# Tuning a minibinder against a bacterial thioesterase

The target is a thioesterase from Pseudomonadota, possibly one domain of a larger protein. Its binding site combines an exposed β-strand edge, a neighboring helix and nearby loops.

Target sequence: MTDNPSSSSAPVRDPSPQTGVIEGDIHRYALRVFYEDTDAGGVVYHANYLGWFERARSDLLDMLGVDQRGAIDAGLGLYAVAEANLRYLASARLGDAVVIDTWAETIGRVSATLRQVARRGSVRLCEATVKVGFISPEGRPRRQPEAWQRAFASLVPISAEAAPDLGAAANSSKSGVAAAVSQSGTAGREGQE

Starting 63-residue binder: STREIVVKAPPPENPFPVEFYDKVRVNVEIEKPEEDSEEDLEKIIEYIARYTPGATITVRLLG

This is the structural model for those sequences.
């Protein structure tokens, strides 16, 4: 009377969510432009870069072992964007493959400043500087766990010129690497923006 | 010419601490706003505000 429990249909393995890669001091996260990211003409809404950058940061933190969910559940705090500075350089369109480069510029006790560049191949689409702060559940600045400060520090390029800057590379040669890590630059003009 | 617009995003629907959102800043620079118009600028600000509730949003059109 024992029936065959239908073990003849092994479960199909679900695809894994894509994760980024870290090469040296730079995190790279790839995505495709879908209709939801675009206006009716297939051009990416400017604000979607904020969402894309946030996804890249979340993936990076997971790869670094930063347990954001655990911190929230324990009432220790969470990261929130305190400041974002974006520069829109070129359009992206439906079907484009976009890569987000992320690295750290400075690490403070309560915050970290990250650089992020969205690109299509070598073409910079949007570049950003994002300051994230660690805040208590009450919304006040709180010291980052020390292990997490060290994790962010691993993404600080050994040389400030090593940071990706595809726009600067177009108009001048940068000494992009003063240390062991090779990285692409960010878009933009010389000087402050 | 450079034009600048500053807008305060509406606060979030959830009752997070207001003091944090009062300090959030989003600065956007758009180089060579080719076919963009003032109406397109209003849409850009609206979309940014959805991602950054309560933020002070500054948009500069660089030409």

At the start, the binder's second strand pairs with the target backbone between Ala82 and Tyr88. Its first helix lies against target Ala80, Ile135 and the loop around Gly139, while its second helix covers the target from Tyr45 to Gly51. All structures and binding effects here are computed, not measured. Each round mutates the current lead, the best binder so far.

## Round 1: Asn27 to Ile and Glu29 to Val

Together, these mutations are predicted to diminish binding. Both original residues belong to the pairing strand, where Asn27 hydrogen-bonds to target Asn85 and Glu29 rests against target Arg87. The mutant cannot be placed reliably on the target, so its contacts offer no explanation. The starting design remains the lead.

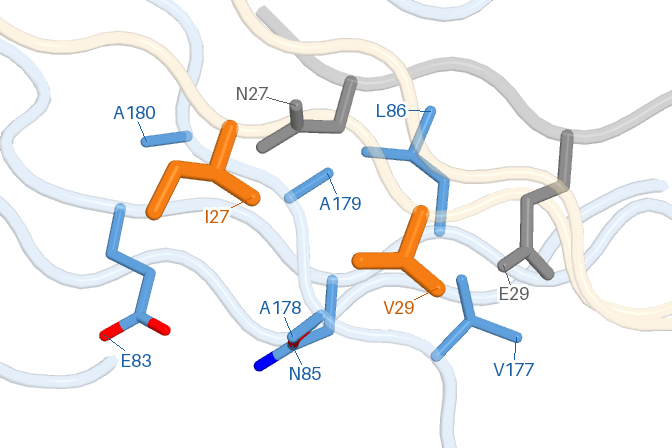
Asn27 to Ile and Glu29 to Val, with old side chains in gray, new ones in orange, and target residues including Glu83, Asn85 and Leu86 in blue. Only one of the repeated predictions is pictured each time, with dashes for its possible hydrogen bonds; the text follows the consensus of the predictions, so the two can differ.

## Round 2: Val24 to Ala

Predicted affinity is essentially unchanged with Ala24, and the lead keeps valine. Either side chain only grazes target Val81 and Ala82, so trimming this loop residue probably costs little. Binder Phe20 gains contact with those same residues, without a net benefit.

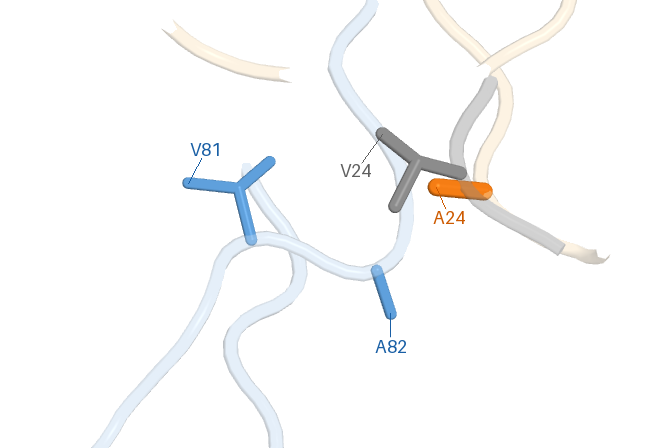
Val24 to Ala beside target Val81 and Ala82.

## Round 3: Tyr51 to Lys

Lysine is predicted to boost binding, and it joins the lead. The tyrosine on the second helix lies against target Leu50 and Gly51, whereas lysine forms a salt bridge with target Glu54. A positive charge seems to suit this acidic spot better than a ring does. Other gains may contribute: binder Val28 meets target Leu86, and binder Asp40 hydrogen-bonds to target His46.

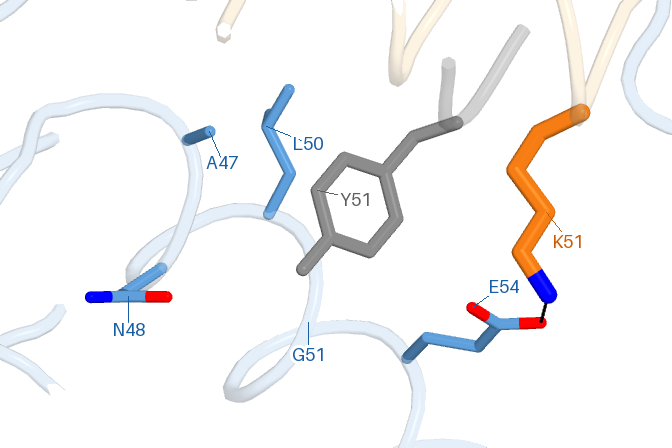
Tyr51 to Lys near target Leu50, Gly51 and Glu54.

## Round 4: Val28 to Glu

Predicted affinity falls sharply with Glu28, so valine stays. In the current lead, this strand residue nestles against target Leu86 and Tyr88. The mutant has no dependable modelled placement, but the likely problem is the cost of burying a charge against hydrophobic side chains.

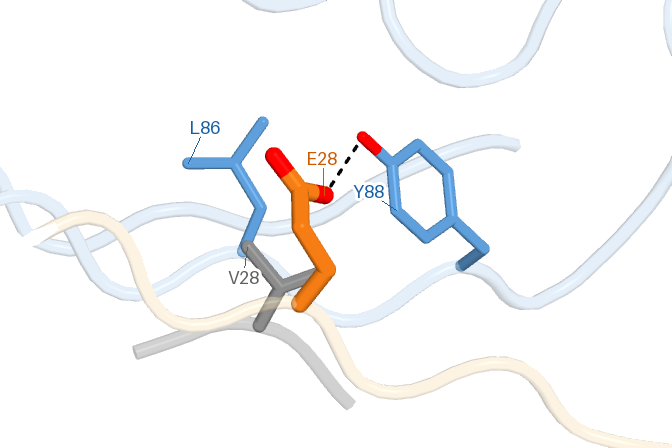
Val28 to Glu with target Leu86 and Tyr88.

## Round 5: Asp40 to Glu

This conservative swap is computed to be unfavorable and is dropped. Asp40, on the second helix, sits against target His46 and hydrogen-bonds to both its backbone and its side chain. Glutamate keeps only the backbone bond, and binder Ile44 loses contact with target Ala47, Leu50 and Tyr88. Since the charge is the same, the extra length probably disturbs how the helix sits.

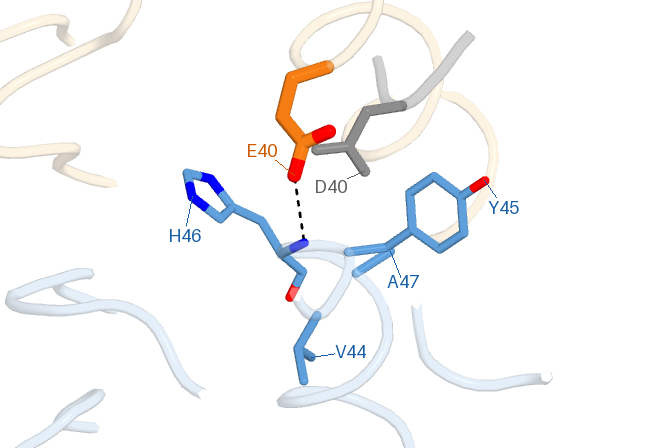
Asp40 to Glu near target Tyr45, His46 and Ala47.

## Round 6: Glu29 to Asp and Asp40 to Ala

The pair is predicted to diminish binding, leaving the lead as it is. Asp29 preserves the backbone bonds to target Leu86 and Tyr88 and the contact with Arg87, but Ala40 gives up the hold on target His46. Binder Val26, Val28 and Ile44 also lose some packing, although Glu31 gains some. The missing His46 bonds are a plausible cause, but this round does not separate the mutations.

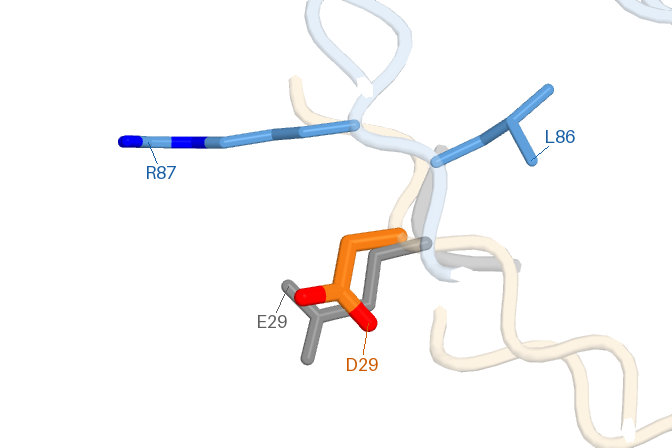
Glu29 to Asp beside target Leu86 and Arg87.

## Round 7: Glu39 to Met

With methionine here, predicted affinity falls, and Glu39 is retained. The glutamate only brushes target Tyr45, while methionine settles against target His46. The binder shifts: its Asp40 loses packing and the backbone hydrogen bond at His46, and its Ile44 leaves target Leu50. The new contact appears to displace more useful ones.

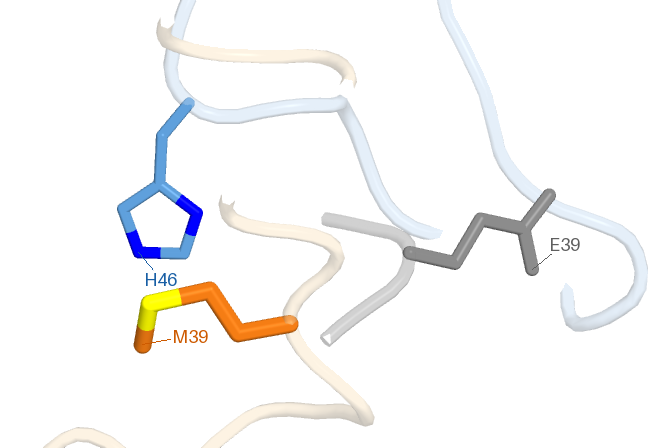
Glu39 to Met by target His46, with the previous binder overlaid on the new pose.

## Round 8: Asn27 to Ser

Serine is computed to be about neutral, so Asn27 stays. Both residues pair with the backbone of target Ala84 and Leu86 and hydrogen-bond to target Asn85. A smaller polar side chain seems able to do the same job.

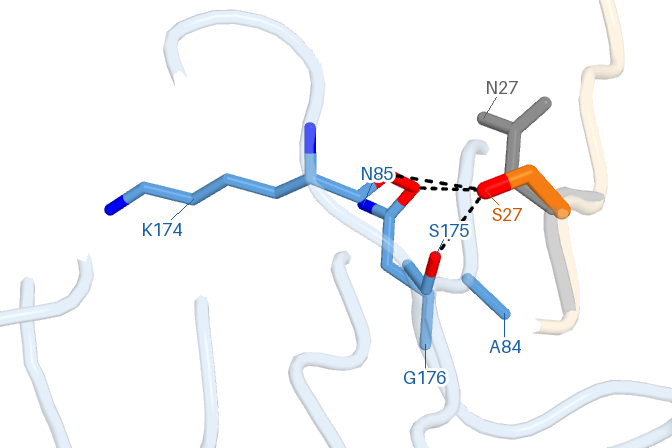
Asn27 to Ser near target Ala84 and Asn85, with the previous binder overlaid on the new pose.

## Round 9: Phe16 to Ala and Glu29 to Asp

Predicted affinity rises, and both mutations enter the lead. Phe16 on the first helix hardly reaches target Pro137, and alanine makes no lasting contact. Asp29 keeps the contacts that glutamate makes. The binder repositions, bringing its Glu31 against target Arg87 and its Glu39 against target Tyr45. That adjustment may explain the gain, but neither mutation can be credited alone.

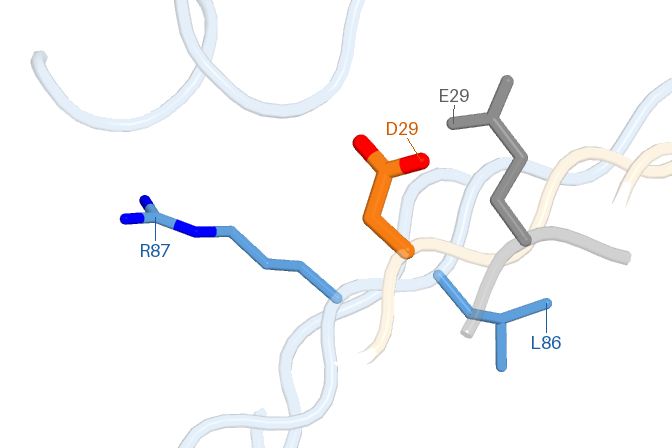
Glu29 to Asp with target Leu86 and Arg87.

## Round 10: Ile44 to Leu

Leucine makes little difference to predicted binding and is not adopted. Both isomers fit against target His46, Ala47, Leu50 and Tyr88, suggesting that this largely hydrophobic patch accepts either shape. A shift in pose adds contacts elsewhere, including a backbone bond from binder Arg25 to target Ala82, with no clear payoff.

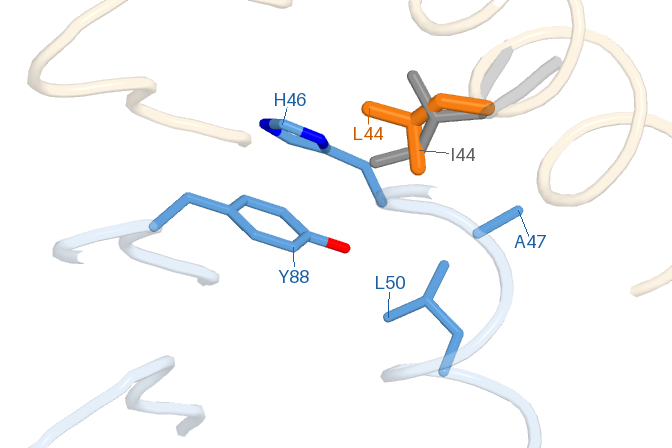
Ile44 to Leu among target His46, Ala47, Leu50 and Tyr88, with the previous binder overlaid on the new pose.

## Round 11: Asn27 to Leu and Glu31 to Tyr

This combination is computed to be unfavorable, and the current lead stands. Backbone pairing survives at both positions. However, Leu27 touches target Asn85 without hydrogen-bonding to it, and Tyr31 loses the salt bridge to target Arg87 along with packing against Tyr88. Either lost polar interaction could account for the drop.

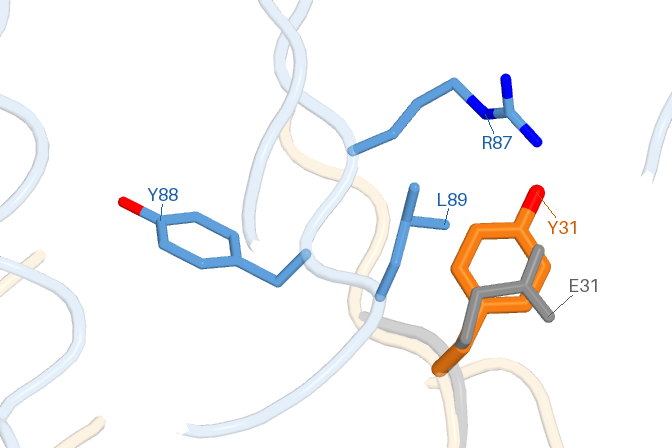
Glu31 to Tyr beside target Arg87, Tyr88 and Leu89.

## Round 12: Glu13 to Ala

Predicted affinity holds steady with Ala13, and the lead is unchanged. Neither residue makes a persistent target contact from this loop, which fits the lack of effect.

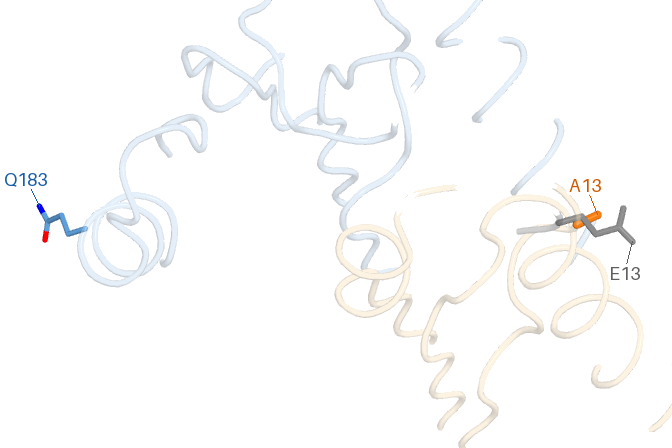
Glu13 to Ala, shown with target Gln183.

## Round 13: Pro17 to Tyr

Tyrosine is predicted to boost binding and is carried forward. In the current lead, Pro17 has no stable target contact, whereas the larger ring reaches target Ile135 and Gly139. As the binder shifts, its Ala16 meets target Glu138 and its Phe20 meets target Val81. The first helix probably benefits from covering this surface more fully.

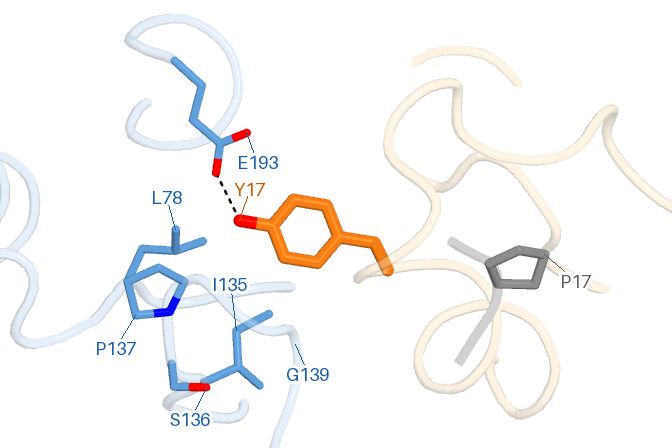
Pro17 to Tyr near target Ile135, Pro137 and Gly139, with the previous binder overlaid on the new pose.

## Round 14: Val24 to His

Histidine is computed to be strongly unfavorable, so valine remains. His24 keeps the contact with target Ala82 and even adds a hydrogen bond to its backbone, so the contacts do not explain the result. Given that alanine is tolerated in round 2, a bulky polar ring may be hard to accommodate here.

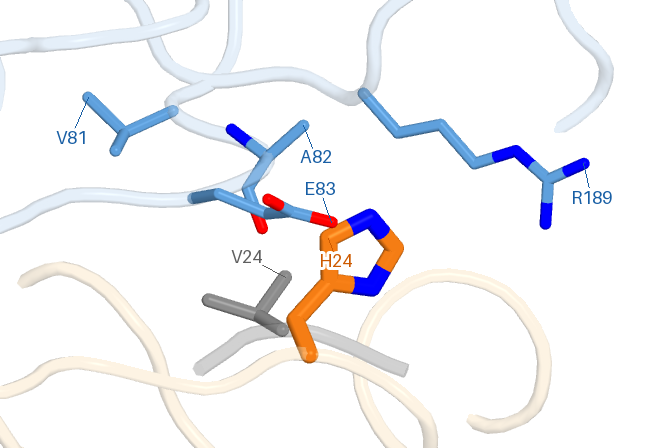
Val24 to His near target Val81, Ala82 and Glu83.

## Round 15: Asp29 to Ile

Predicted binding is about the same with Ile29, and the lead keeps aspartate. Both residues pair with the backbone of target Leu86 and Tyr88 and lean on Arg87. Despite the neighboring arginine, a negative charge appears unnecessary at this position.

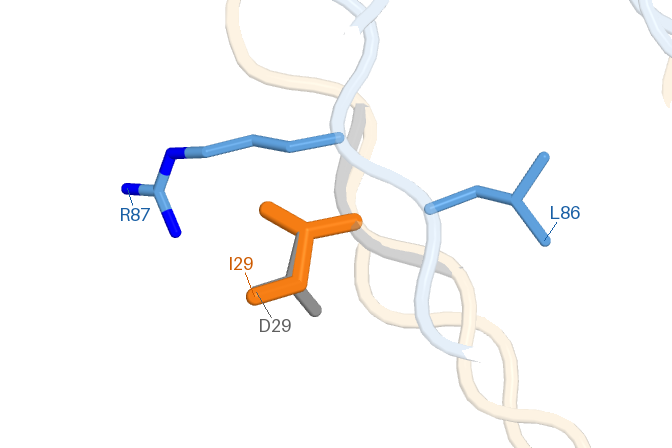
Asp29 to Ile beside target Leu86 and Arg87.

## The best design

The lead from round 13 is the best overall, carrying Phe16 to Ala, Pro17 to Tyr, Glu29 to Asp and Tyr51 to Lys. It is predicted to bind far better than the starting design, and its interface is modelled with confidence.

Final sequence: STREIVVKAPPPENPAYVEFYDKVRVNVDIEKPEEDSEEDLEKIIEYIARKTPGATITVRLLG

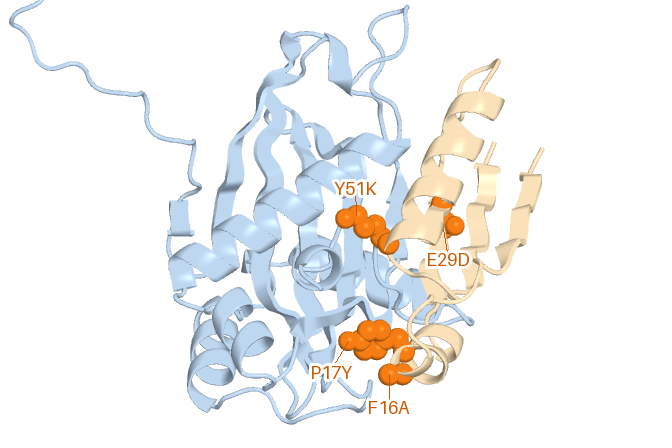
The final complex, with the target in pale blue, the binder in pale orange, and side chains that differ from the start as orange spheres.

## What this target wants from a binder

The predictions favor backbone pairing between binder residues 25 to 31 and the target edge from Ala84 to Tyr88. Along it, they favor a hydrophobic residue such as valine at 28 and accept asparagine or serine at 27. Position 29 takes aspartate or isoleucine. The salt bridge from Glu31 to target Arg87 looks worth keeping, although it is never tested alone.

On the second helix, the favored set is a short acid at 40 for target His46, isoleucine or leucine at 44 for the hydrophobic patch, and lysine at 51 for target Glu54. On the first helix, aromatic Tyr17 and Phe20 cover the surface around target Ile135.

The largest predicted penalties come from glutamate at 28 and histidine at 24, so keep the former nonpolar and the latter small. The predictions also argue against glutamate at 40 and methionine at 39, both of which disturb the second helix's modelled contacts around target His46.